# Minibinder design against an Actinomycetes MarR family transcriptional regulator

Target sequence: MSDLGWELSTASVLFHEAVARRLGLTAVEHKALGMIVRGGPLPAGALAPQLSVGASAVTGIVDRLVRAGYVERRPDPDDRRRVLIAATADRPDLSAIFADLTREMGTVVARYDAEQLATIADYLEHTIAVLRAQTAKLSDPA

Starting binder: SLEQEMAQFEIASAIIMANGEAQLAQLRQEGDPENREQIESLELFLEDYGEWASEQLEEYDEAIRQ

Structure prediction before any mutation:
Amino acid sequence: MSDLGWELSTASVLFHEAVARRLGLTAVEHKALGMIVRGGPLPAGALAPQLSVGASAVTGIVDRLVRAGYVERRPDPDDRRRVLIAATADRPDLSAIFADLTREMGTVVARYDAEQLATIADYLEHTIAVLRAQTAKLSDPA
Amino acid sequence: SLEQEMAQFEIASAIIMANGEAQLAQLRQEGDPENREQIESLELFLEDYGEWASEQLEEYDEAIRQ
């Protein structure tokens, strides 16, 4: 019981790291890919500020994503000297992993009735609120 | 039924998201710079999973209306 929160956190982190590793990408490369999928096509320079890296590092990240088949470079139709980065249709699809996780969590959920699930949700909501408030106190020493 | 499937999906995905949000809040509250990579991985998961789950629920809504 006393280590349950630690055990849940550890299992969750390891799972999230395994999902990221499935792409064959570092965390910064995965973040860049997400930016391109959501906001692309976009110039490579748009990535540097949000990734907190220099221009040469962005070039390396994009080269890696191109090599993996997840993005491609396209000419900018409005400026032929400029190149845009766009997500490909061949990028890995995490849908099967997410669907399996959700299905397995559904079997866990099915063990409880509506009142029990409402209690669990209430616990989670209040715990999140407490942690966010405590974090804010440490971040804002006013 | 599709309504029952959607309800189960919605509850399951809400629990997955809430657990992740609680863990993220806990990692941030600890303030340990060694947690940076763990925080980044969790942030990326919540973003990706959350978007995927929202799309699935929209598909359920559309299917139920038909």

All structures and effects on binding described here were computed, not measured in an experiment.

## 1. A18->F + E40->Y + L44->H

In the starting binder, the first baseline, A18 rested on target L124, E40 grazed target A27, and L44 lay against target H30 and K31. The predicted effect on binding was strongly unfavorable. F18 added target T127 and I128, Y40 reached target V28, K31 and L51, and H44 hydrogen-bonded to target H30. These added contacts did not explain the loss.

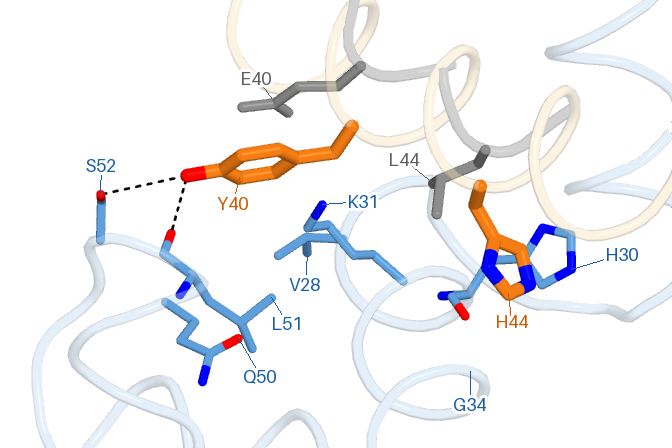
L44->H and E40->Y near target V28, H30, K31 and L51, with old side chains gray, new ones orange and target residues blue. Dashes in these pictures mark polar contacts in a single prediction; the description keeps to bonds found in a majority of the models.

## 2. A18->L + L42->M + D48->P

Binder A18 touched target L124; on helix 2, L42 met target H16, and D48 contacted target H30 and F98. The modelled complex seemed more loosely bound. L18 shifted to target T127, M42 kept its partner, and P48 lost aspartate's hydrogen bond to H30. Proline may also have strained the helix.

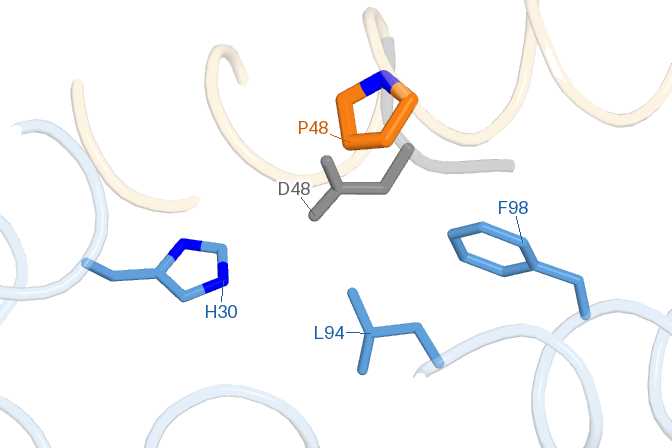
D48->P beside target H30, L94 and F98.

## 3. A18->F + E47->M

Binder A18 sat against target L124, and E47 formed a salt bridge with target R38. After these mutations, the binder was predicted to bind more loosely. F18 spread across target Y123, L124 and T127, but uncharged M47 gave up the bridge, a plausible cost.

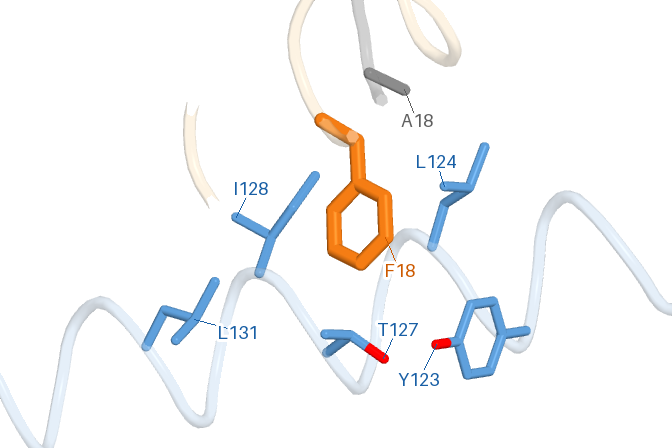
A18->F among target Y123, L124 and T127.

## 4. A22->L

A22, on binder helix 1, contacted target I128. With leucine there, the binder was predicted to track the baseline closely, and the mutation was not kept. L22 also reached target T127, apparently to little benefit.

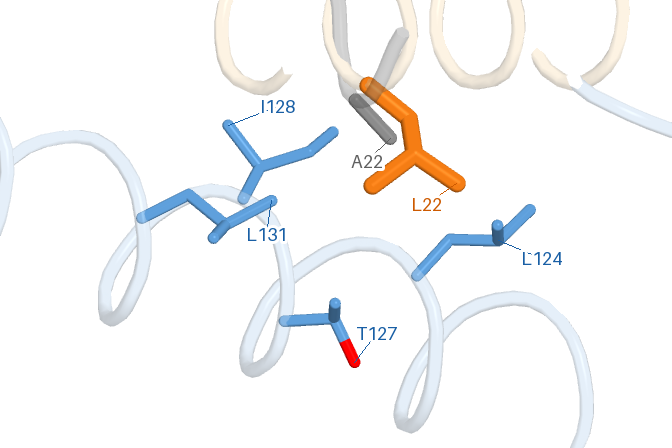
A22->L near target T127 and I128.

## 5. F9->W + L44->S + F45->S

Binder F9 touched target T102, L44 met target H30 and K31, and F45 nestled among target F15, H16, F98 and L101. This candidate was expected to bind more weakly than the baseline. W9 kept its partner, but S44 retained only H30, and S45 only H16, with a hydrogen bond. Removing the ring from a largely hydrophobic pocket was the likeliest cause.

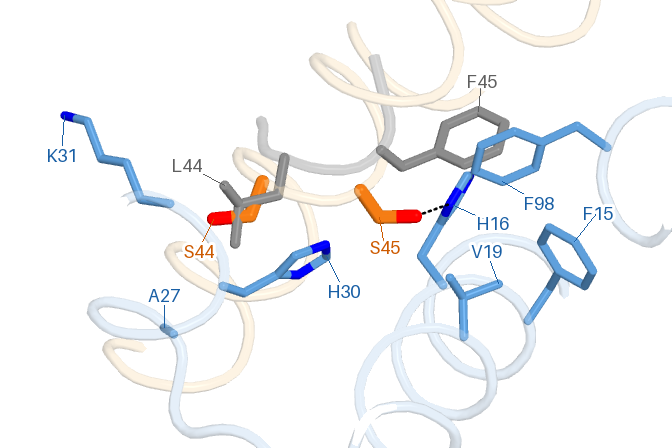
F45->S and L44->S with target F15, H16, H30, K31 and F98.

## 6. Q8->A + A18->L + Q26->E

Along binder helix 1, Q8 grazed target G106, A18 met target L124, and Q26 brushed target L131. Predicted engagement with the target was impaired. A8 had no lasting contact, L18 moved to target T127, and E26 skimmed target S9. As in candidate 2, binder E21 lost its salt bridge to target R132, perhaps because both carried L18.

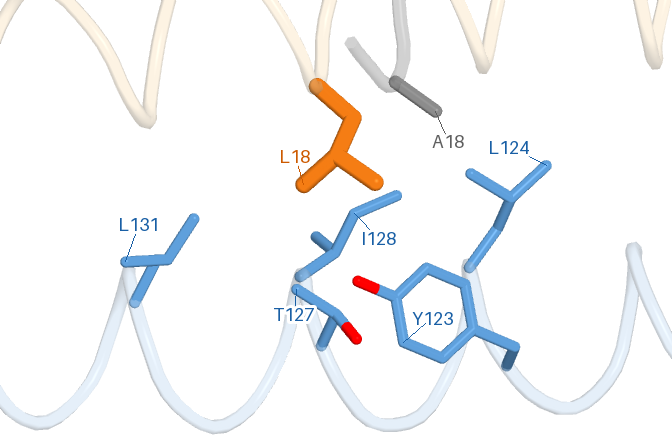
A18->L beside target L124 and T127.

## 7. N19->V + A25->W + Y49->M

Binder N19 lightly touched target L8 and L124, A25 met target L131, and Y49 leaned on target F98 while hydrogen-bonding to target T102. The computed effect was highly unfavorable. The binder could not be placed reliably, so no contacts were available to explain why.

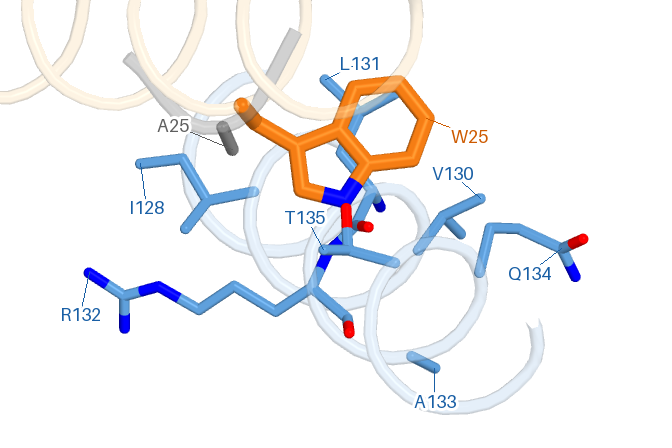
A25->W near target L131 and T135, with the variant laid onto the earlier design's pose.

## 8. Q8->F + F9->L + A18->L

Binder Q8 brushed target G106, while F9 and A18 rested on target T102 and L124, respectively. The modelled complex seemed far more loosely bound. No dependable binding arrangement emerged, and no single mutation could be blamed.

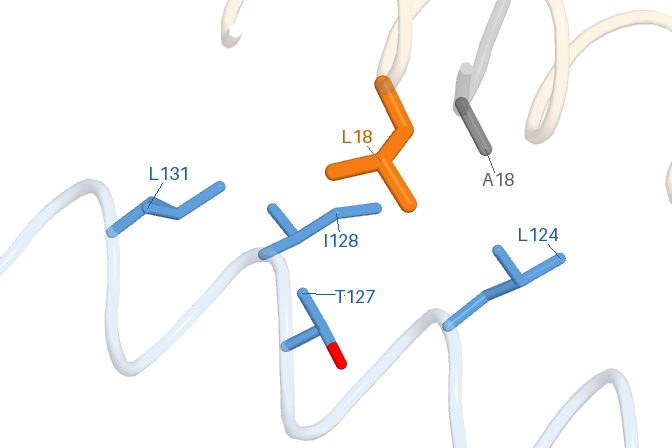
A18->L with target L124, T127, I128 and L131.

## 9. Q23->A

Q23, on binder helix 1, lay against target S9. After the mutation, the binder was predicted to bind tighter, and it became the baseline. A23 settled on target S12 and V13, binder Q26 and the A22 backbone hydrogen-bonded to target S9, and binder L27 reached target V13. The smaller side chain probably let this stretch of helix sit closer.

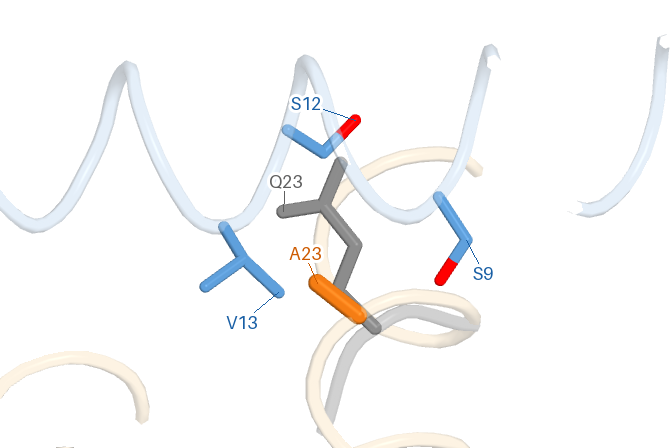
Q23->A near target S9, S12 and V13, with the old binder laid onto the new pose.

## 10. E21->L + Y49->W

Binder E21 formed a salt bridge with target R132, and Y49 touched target F98 and hydrogen-bonded to target T102. With both mutations, the binder was predicted to underperform the baseline by a wide margin. L21 made only glancing contacts, and W49 kept F98 alone. Losing both polar links probably mattered.

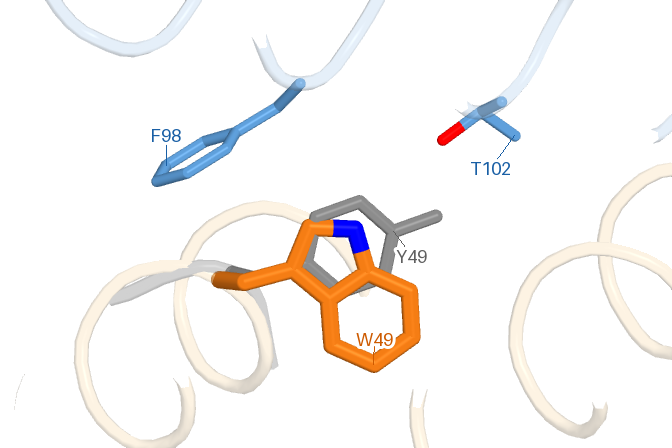
Y49->W beside target F98 and T102.

## 11. E37->D

E37, on binder helix 2, contacted target T26 and A27, hydrogen-bonding to the latter's backbone. The candidate was expected to bind about as tightly as the baseline and was not adopted. The shorter D37 scarcely reached A27, but gains elsewhere, including a salt bridge from binder D48 to target R38, may have compensated.

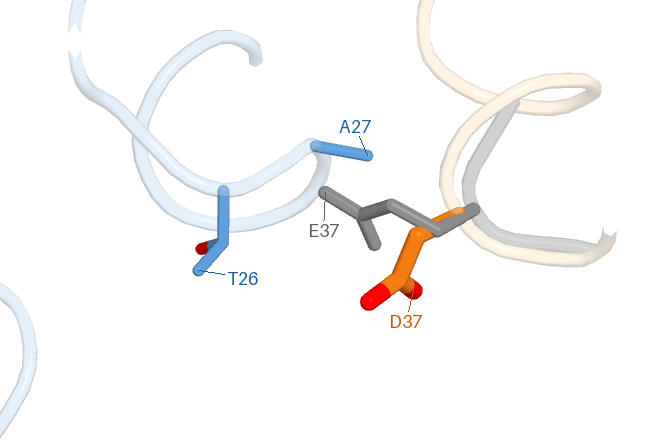
E37->D near target T26 and A27.

## 12. F9->W + L27->Q

Binder F9 rested on target T102, and L27 on target V13. The mutations were predicted to impair engagement. W9 held its contact, but Q27 only grazed V13, and binder A23 lost target S12 and V13. Polar glutamine probably loosened the patch formed in candidate 9.

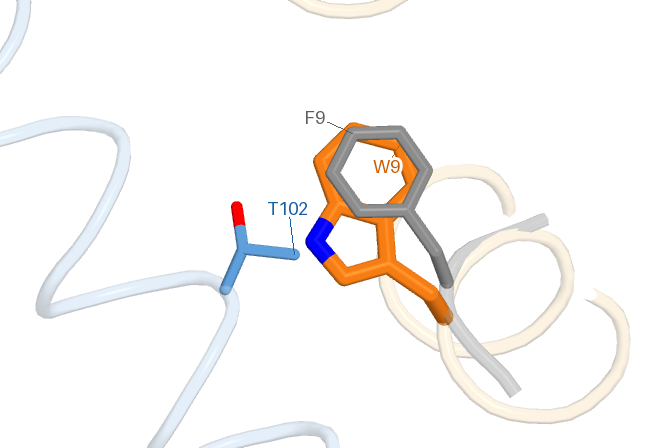
F9->W beside target T102.

## 13. E40->L + S41->H

On binder helix 2, E40 and S41 both skimmed target A27, and S41 also brushed target A20. The predicted effect was favorable, and both mutations joined the baseline. L40 settled against A27, while H41 contacted target A20, T26 and A27 and hydrogen-bonded to target H30 and the L25 backbone. Histidine seemed to fill a gap with polar partners nearby, though neither mutation was tried alone.

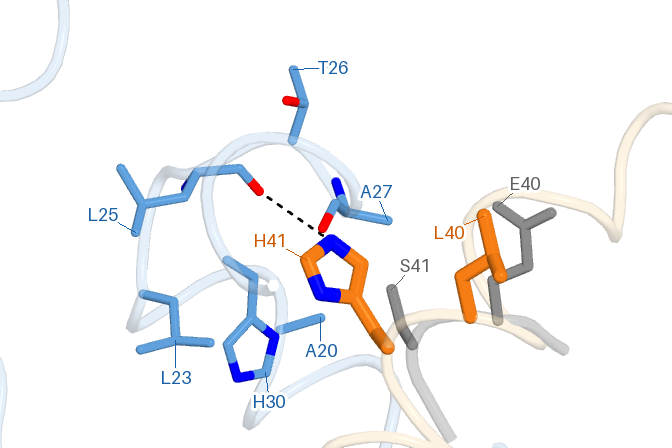
S41->H and E40->L among target A20, L25, T26, A27 and H30.

## 14. Q38->L

Binder Q38 made faint contact with target V13 and E17. The modelled complex seemed about as tightly bound, so the baseline stood. L38 lay against E17, but binder Q8 lost target G106 and binder E37 lost target T26, possibly cancelling any gain.

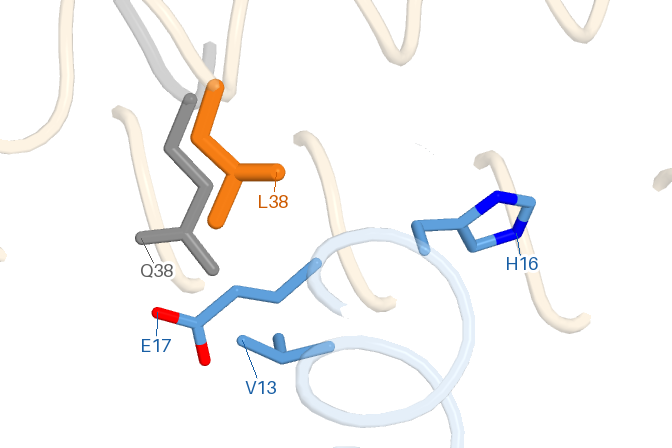
Q38->L near target V13, H16 and E17.

## 15. I16->W + L42->R

Binder I16 fitted against target L101, T102 and M105, and L42 against target H16. After these mutations, the binder was predicted to bind far more loosely. Its placement was too uncertain to assign contacts. Tryptophan's bulk or arginine's charge may have disrupted a close fit.

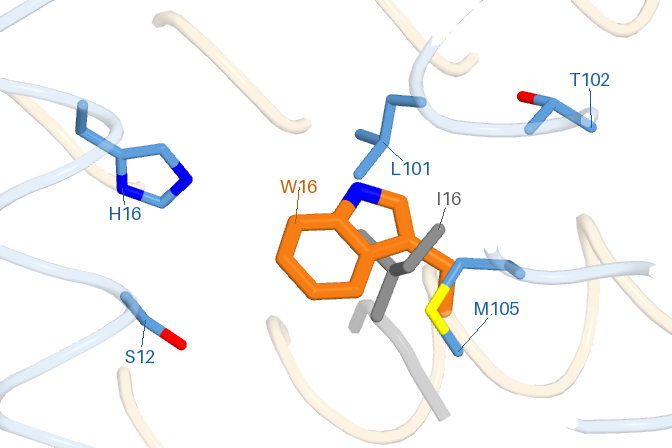
I16->W with target L101, T102 and M105.

## 16. F9->W

F9, early in binder helix 1, contacted target T102. With this mutation alone, predicted binding stayed close to the baseline, which was retained. W9 found no partner beyond T102. This suggested that the accompanying mutations caused the losses in candidates 5 and 12.

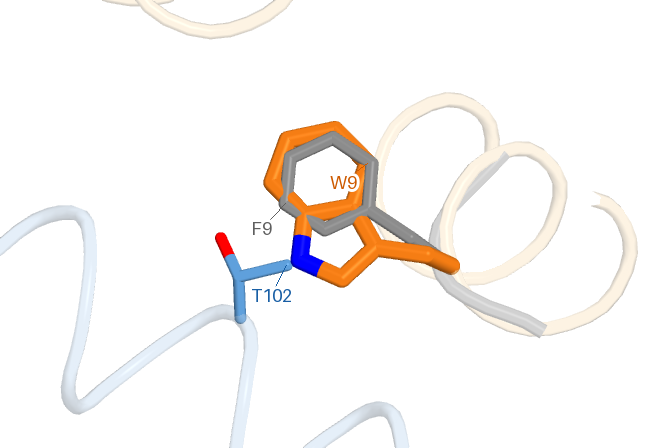
F9->W next to target T102.

## 17. Q8->R + Q38->L + L42->I

Binder Q8 touched target V109 and hydrogen-bonded to the target's G106 backbone, Q38 grazed target V13 and E17, and L42 met target H16. This candidate was expected to bind more tightly than the baseline and replaced it. R8 lay along target V109 and A110, L38 met E17, and I42 kept H16. Since Q38->L alone had changed little, the gain probably came from R8, I42 or the combination.

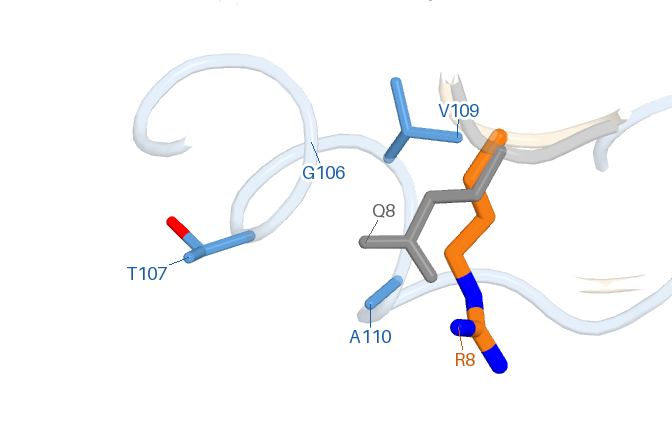
Q8->R near target G106, V109 and A110.

## 18. E37->R + F45->I + E51->K

Binder E37 hydrogen-bonded to the target's A27 backbone, F45 sat among target F15, H16, V19 and F98, and E51 brushed target R38. Predicted engagement was severely impaired. R37 had no stable partner, I45 exchanged target F15 for A20, and K51 put a positive charge near R38. Binder H41 also lost its hydrogen bond to target L25. Lost hydrogen bonds, altered pocket packing and repulsion could each have contributed.

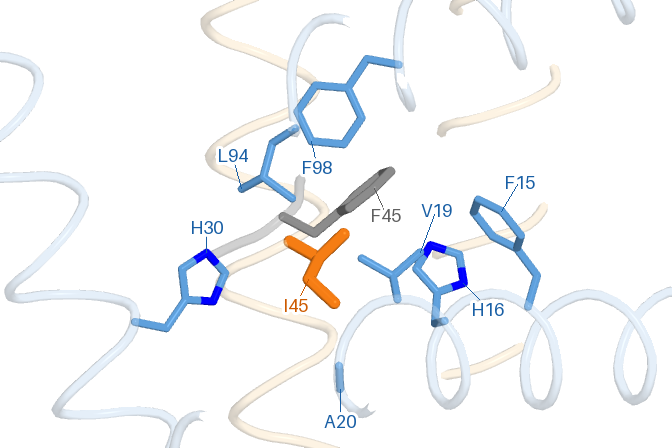
F45->I among target F15, H16, V19, A20 and F98.

## Final design

Candidate 17 was the best overall, carrying Q8->R + Q23->A + Q38->L + E40->L + S41->H + L42->I. Its interface was modelled with confidence, and its predicted binding was far better than the starting binder's.

Final sequence: SLEQEMARFEIASAIIMANGEAALAQLRQEGDPENRELILHIELFLEDYGEWASEQLEEYDEAIRQ

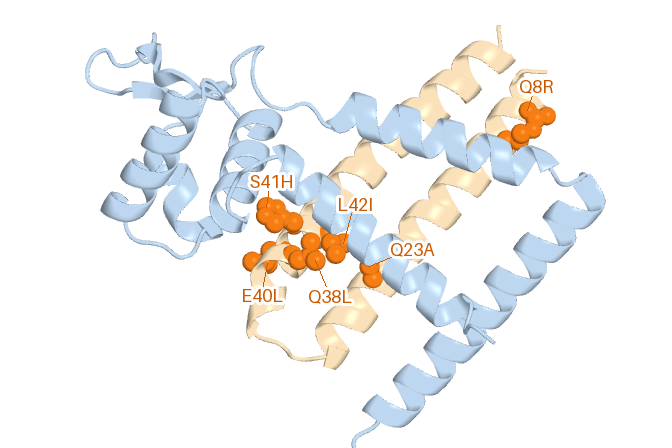
The final complex, with the target pale blue, the binder pale orange and side chains that differ from the start as orange spheres.

## What the predictions favored

On binder helix 1, the predictions favored a hydrophobic face, with F9, I11, A12, I15 and I16 covering target L101, T102, M105, V109 and L117. Further along, they favored a small residue at binder position 23 and probably a nonpolar one at 27, against target S12 and V13. Q23->A was the only improvement traced to a single mutation.

On helix 2, they favored L40 together with H41, a ring able to hydrogen-bond to target L25 and H30. Binder aromatics F45, Y49 and W52 surrounded target F98, Y49 hydrogen-bonded to target T102, and acidic D48 paired with target R38. Binder R8, L38 and I42 helped as a set.

The changes to avoid were seen only in combinations, so each remains a suspect: larger residues at binder positions 16, 18 or 25, replacement of F45 or Y49, proline within helix 2, and removal of acids or addition of positive charge near target R38. Extra contacts alone did not reliably improve predicted binding.